Substitutions in a nanobody designed against peptidylprolyl isomerase

The target is a peptidylprolyl isomerase from Eutheria: MGVQVETISPGDGRTFPKRGQTCVVHYTGMLEDGKKFDSSRDRNKPFKFMLGKQEVIRGWEEGVAQMSVGQRAKLTISPDYAYGATGHPGIIPPNATLVFDVELLKLE

Starting nanobody, numbered sequentially along the chain: QLQLVESGGGLVQAGGSMRLSCAASGTVTYWPMGWHRQAPGKQRELVAKITGGSTTYDDSVKGRFTISRDNTKNTVYLQMNSLKVEDTAVYYCAAKSPVDIRGYYWGQGTQVTVSS

All structures here are modeled, and every effect on binding is a prediction drawn from them, not a measurement.

1. V99I alters a CDR3 valine that sits among the target's aromatic Y27, F47, W60 and F100. The substitution is predicted to diminish binding, so the starting sequence remains the working design. Isoleucine keeps these contacts and also reaches target V56, but its extra methyl group may crowd a pocket that valine already fits.

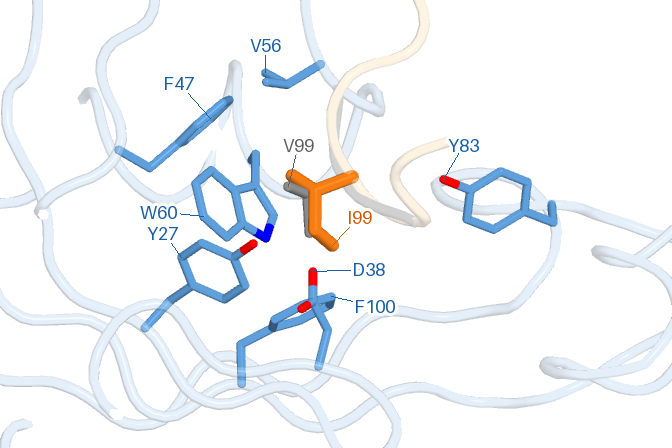
V99I near target Y27, F47, V56, W60 and F100, with the old side chain in gray, the new one in orange and target residues in blue. Throughout, dashed lines are the polar contacts of just the one model drawn; the discussion ignores those that don't recur across predictions.

2. S97H replaces a CDR3 serine that only grazes target H88. Predicted binding is greatly reduced, and serine stays. The mutant cannot be placed reliably on the target, possibly because an imidazole ring is too bulky for this part of the loop.

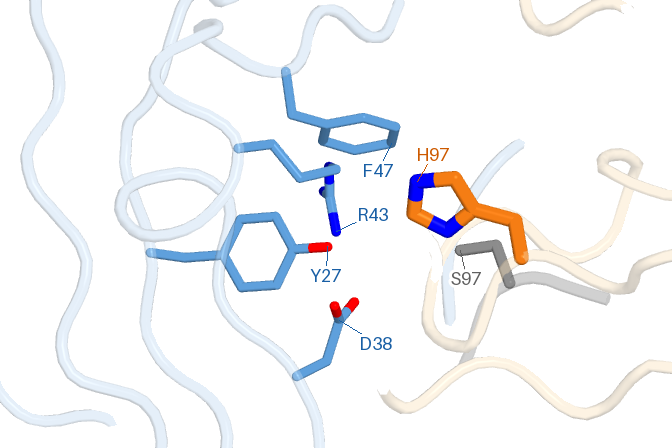
S97H with target Y27, D38, R43 and F47.

3. S97Q puts glutamine at the same position beside target H88. The mutant comes out far behind in the prediction and is dropped. Again no dependable bound arrangement emerges, which suggests that flexibility and polarity do not make up for a side chain larger than serine.

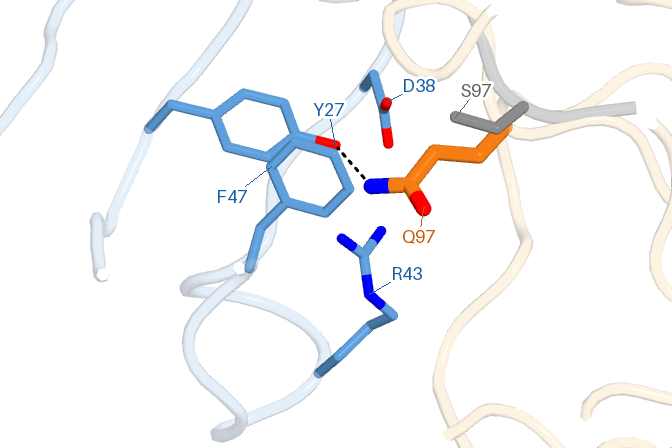
S97Q with target Y27, D38, R43 and F47.

4. I101L changes a CDR3 residue that lies against target Q54, E55, V56 and I57 and shares a backbone-to-backbone hydrogen bond with E55. It is predicted to boost binding, and the mutant becomes the working design. Leucine preserves the hydrogen bond and most of the packing, trading target Q54 for Y83. Moving the branch point outward probably lets the side chain meet this aromatic ring, a better partner for a hydrocarbon than polar glutamine.

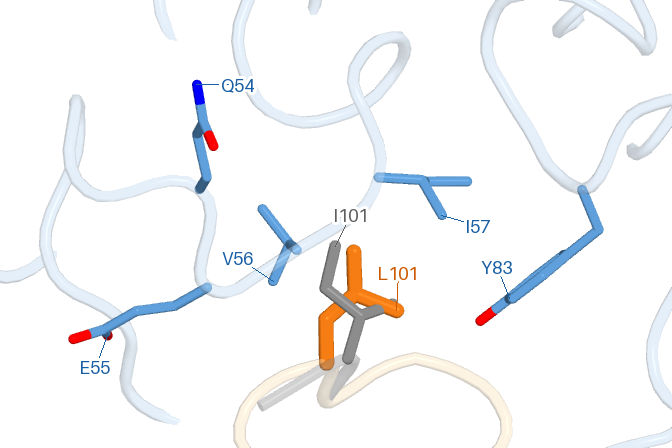
I101L with target Q54, E55, V56, I57 and Y83.

5. V28I enlarges a CDR1 valine that has no lasting contact with the target. Predicted binding is essentially unchanged, and valine is kept. Isoleucine brushes target R43, while binder Q1 loses its contact with target F47. Both changes appear too peripheral to matter much.

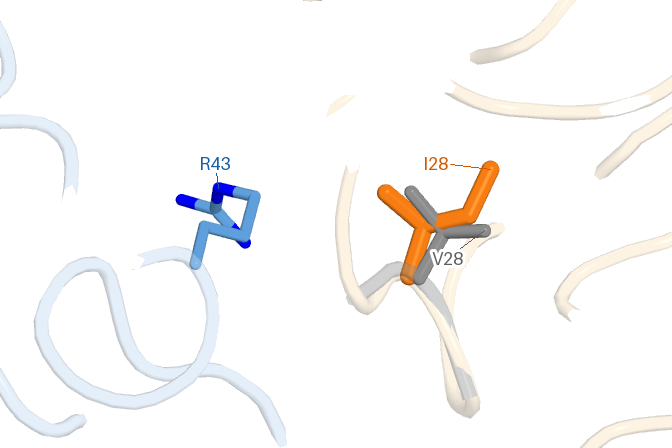
V28I with target R43.

6. Y30N/T51V replaces a CDR1 tyrosine resting on target F37 and a CDR2 threonine resting on target G90. The mutant comes out ahead in the prediction, and both substitutions join I101L in the working design. Binder N30 lightly contacts target G90 and I91, and binder V51 settles against target P89. Valine's nonpolar surface plausibly suits the proline ring, but neither substitution is tested alone, so the gain cannot be assigned to either.

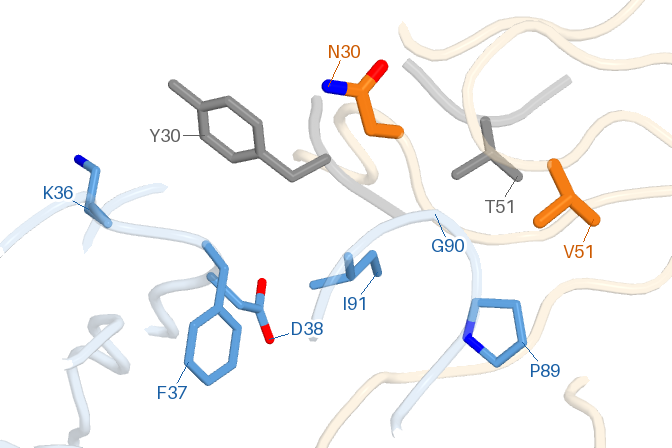
Y30N/T51V with target F37, P89, G90 and I91.

7. V28I is made again in the new working design, where the valine still has no regular partner on the target. By the model, the mutant is about as likely to bind, and it is not adopted. Isoleucine makes no persistent contact either, consistent with a position outside the interface.

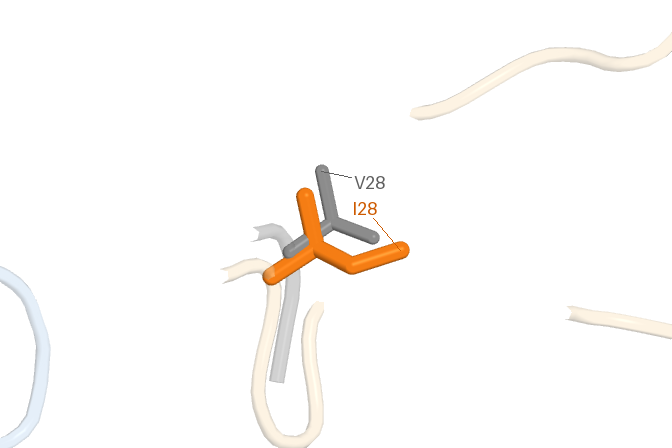
V28I, with no target residue close enough to be drawn.

8. K96L removes the charge from a CDR3 residue that leans on target H88. The mutant comes out roughly level in the prediction, and lysine stays. Leucine maintains that contact, suggesting that the aliphatic part of the side chain suffices. Elsewhere, binder L2 meets target R43, binder W31 gains a hydrogen bond to the backbone of target F37, and binder T27 exchanges a hydrogen bond with target R43 for one with D42.

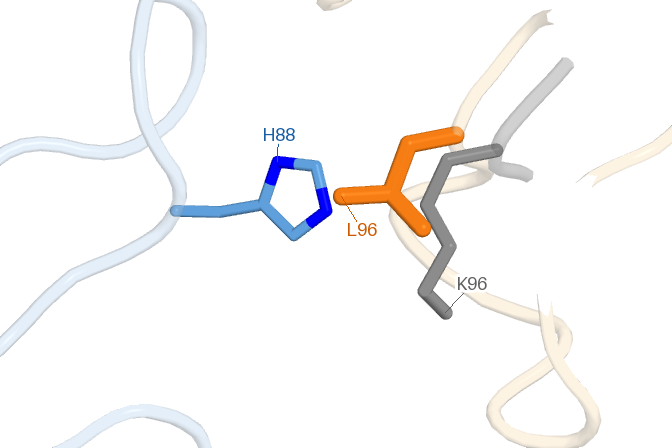
K96L with target H88.

9. D100M/L101R changes the CDR3 aspartate lying on target F47 and the leucine that contacts target E55, V56, I57 and Y83. The pair is predicted to diminish binding sharply and is discarded. Binder M100 still meets target F47 and adds a backbone hydrogen bond to Y83, while binder R101 keeps the backbone bond to target E55 but loses packing with E55 and Y83. Binder Q1, L2 and V99 gain contacts, whereas T27 and R102 lose some. A positive charge beside the nonpolar target V56 and I57 may be costly, although losing the aspartate could matter as well.

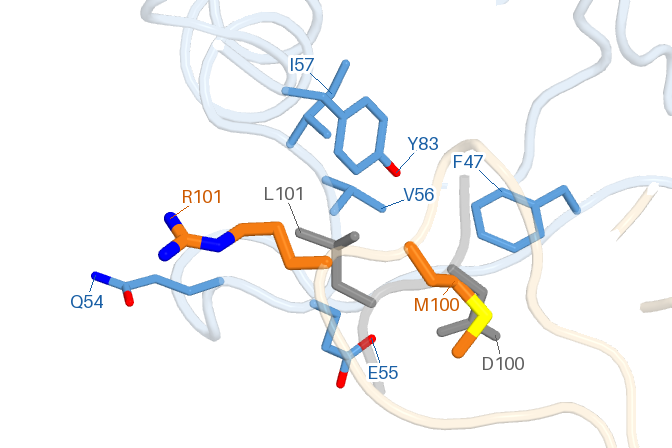
D100M/L101R with target F47, E55, V56, I57 and Y83.

10. W31E replaces a CDR1 tryptophan that hydrogen-bonds to target D38 and lies across D38 and R43. The mutant is far less likely to bind, by the model, and tryptophan is retained. No trustworthy complex is obtained. Glutamate lacks the indole's broad face and hydrogen-bond donor, and its charge would probably repel target D38.

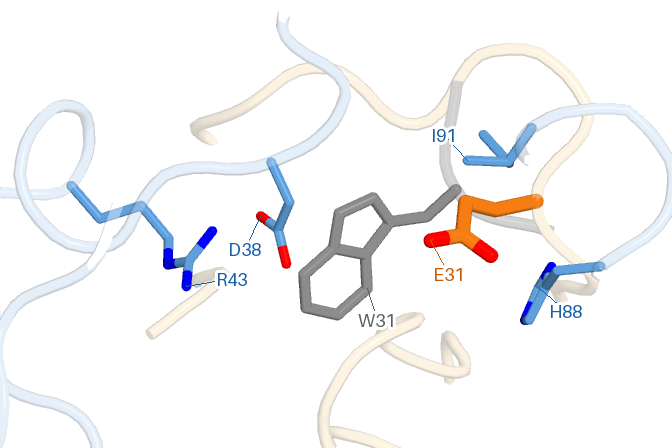
W31E with target D38, R43, H88 and I91.

11. G26E adds a side chain to a CDR1 glycine in marginal contact with target R43. Predicted binding is reduced, so glycine stays. The glutamate forms salt bridges with target R43 and K45, and binder V51 picks up target G90. However, binder Q1 loses its hold on target F47 and K48, and binder T27 loses its backbone hydrogen bond to target R43. The new ion pairs may be worth less than the contacts they displace.

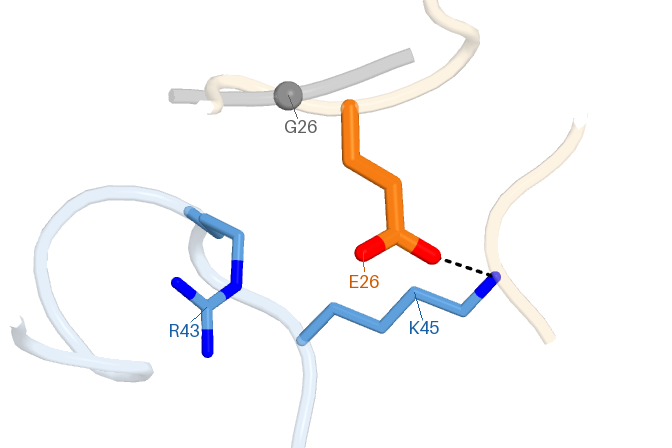
G26E with target R43 and K45.

12. D100A trims the CDR3 aspartate that rests against target F47. The mutant falls far behind in the prediction and is set aside. Its placement on the target is uncertain. The F47 contact alone hardly explains so large an effect, and the aspartate may also help hold the loop in shape.

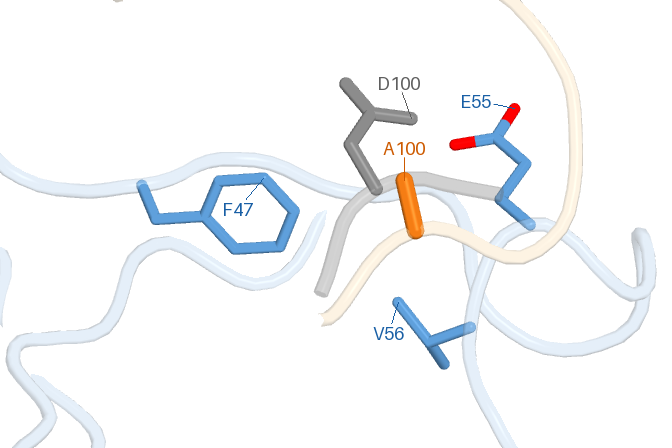
D100A with target F47, E55 and V56.

13. W31M/L101S replaces both the tryptophan at target D38 and R43 and the leucine at target E55, V56, I57 and Y83. Predicted binding is severely reduced, and neither substitution is kept. The model finds no convincing bound position. Methionine cannot donate the indole's hydrogen bond and serine offers little nonpolar surface, so either or both could be responsible.

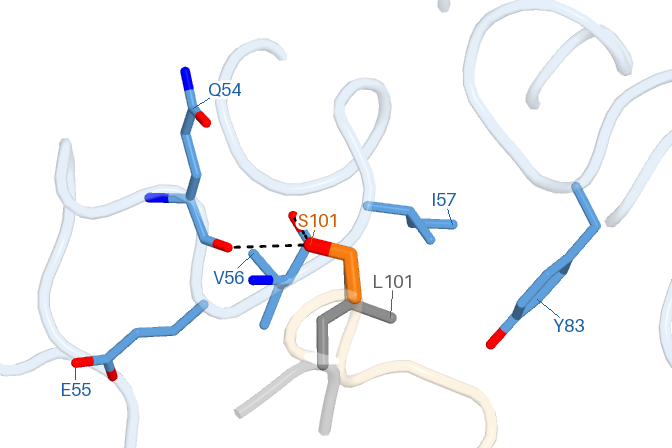
L101S with target Q54, E55, V56, I57 and Y83.

14. N30Y/W31Y restores tyrosine where asparagine skims target G90 and I91, and puts another in place of the tryptophan at target D38 and R43. By the model, this mutant is much less likely to bind, and the working design stands. Binder Y30 lies along target K36, F37 and D38, but binder Y31 makes only glancing contact with target D38 and R43 and lacks the hydrogen bond. Binder T27 also loses its bond to target R43, and binder V51 leaves target P89. Loss of the indole is a plausible cause, in line with the other position 31 mutants, but the returning tyrosine may contribute.

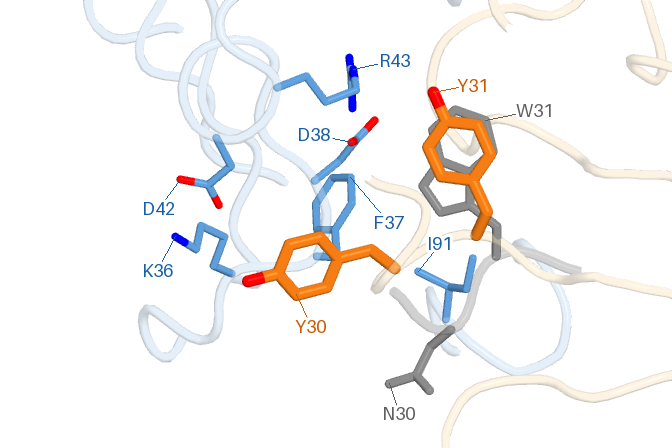
N30Y/W31Y with target K36, F37, D38, R43 and I91.

15. V99L/R102I alters the valine now seated among target Y27, F47 and F100, along with a CDR3 arginine that forms a salt bridge with target E55 and a hydrogen bond to the backbone of target K48. The pair is predicted to diminish binding greatly and is not carried forward. The complex is too uncertain for new contacts to be read. Leucine may overfill the aromatic pocket, and isoleucine cannot reproduce the arginine's polar bonds, but the effects cannot be separated.

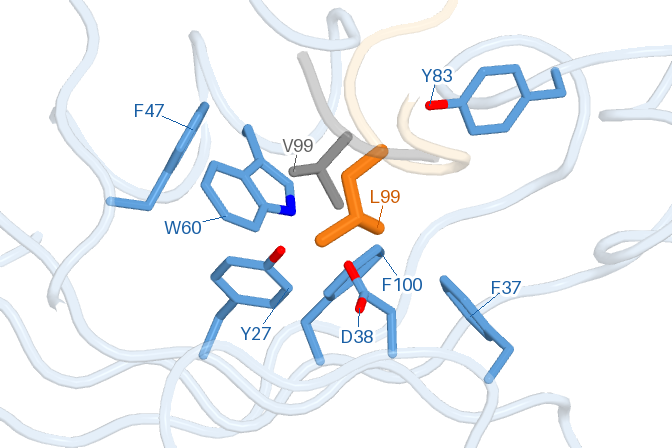
V99L, laid onto the earlier design's pose, with target Y27, F47, W60 and F100.

16. Y104P replaces a tyrosine late in CDR3 that makes no sustained contact with the target. Predicted binding is improved, and the substitution enters the working design. Proline also stays clear of the target, so contacts do not explain the gain. Its ring restricts the backbone and might favor the loop's bound shape.

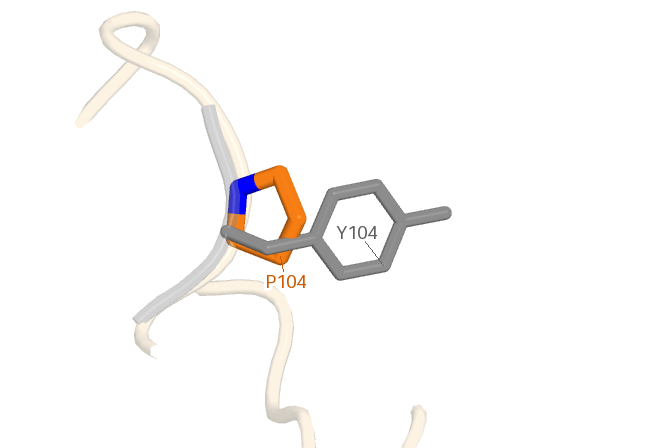
Y104P, with no target residue close enough to be drawn.

17. S97D introduces a charge at the serine whose backbone now hydrogen-bonds to target H88. The mutant comes out far behind in the prediction, and serine is retained. No reliable complex results. Aspartate, histidine and glutamine differ chemically but are all larger than serine, which points to limited room or to a role for its hydroxyl in shaping the loop.

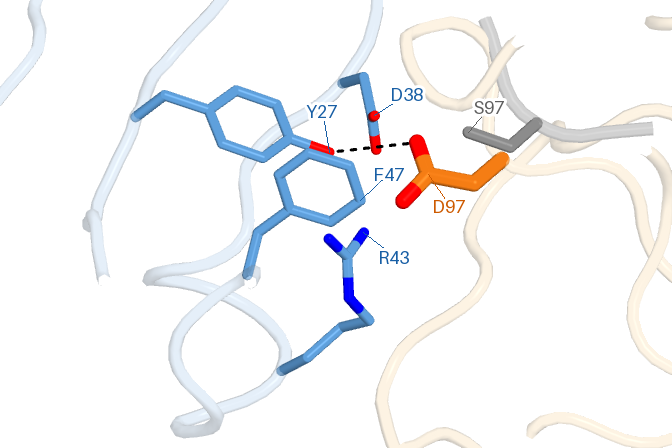
S97D with target Y27, D38, R43 and F47.

The best design overall is Y30N/T51V/I101L/Y104P, which has a confidently modeled interface and comes out far ahead of the starting nanobody in the prediction: QLQLVESGGGLVQAGGSMRLSCAASGTVTNWPMGWHRQAPGKQRELVAKIVGGSTTYDDSVKGRFTISRDNTKNTVYLQMNSLKVEDTAVYYCAAKSPVDLRGPYWGQGTQVTVSS

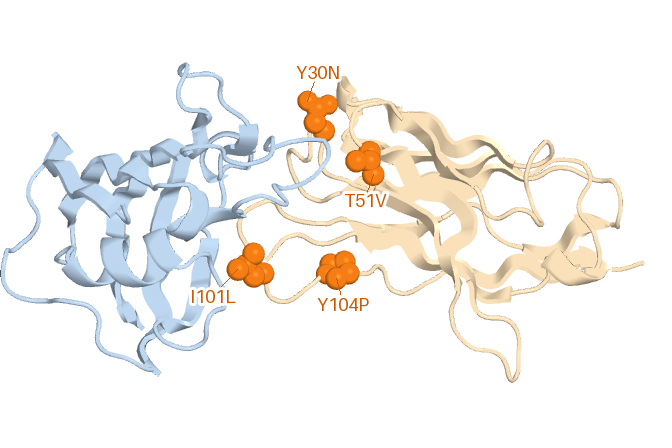
The final complex, with the target in pale blue, the binder in pale orange and the side chains that differ from the start as orange spheres.

Against this target, the predictions favor a CDR3 with closely fitted nonpolar side chains. Binder P98 lies against target F37, D38 and I91 and hydrogen-bonds through its backbone to target Y83. Valine is preferred to isoleucine at binder position 99, among target Y27, F47 and F100, and leucine is preferred at binder position 101, beside target V56, I57 and Y83. Around these, the favored loop keeps the small S97, keeps D100 on target F47, and has proline at 104, away from the target. Binder R102 supplies a salt bridge to target E55, although its contribution is not isolated.

Outside CDR3, the predictions favor tryptophan at binder position 31, against target D38 and R43, and the pairing of binder N30 and V51 near the target's P89 to I91 loop. Binder positions 28 and 96 tolerate the aliphatic substitutions tried, without benefit. The predictions argue against enlarging binder residues 97 or 99, trimming D100, replacing W31, or adding glutamate at 26 despite its salt bridges. Polar or charged residues at binder position 101 also look unfavorable, though that evidence comes only from double mutants.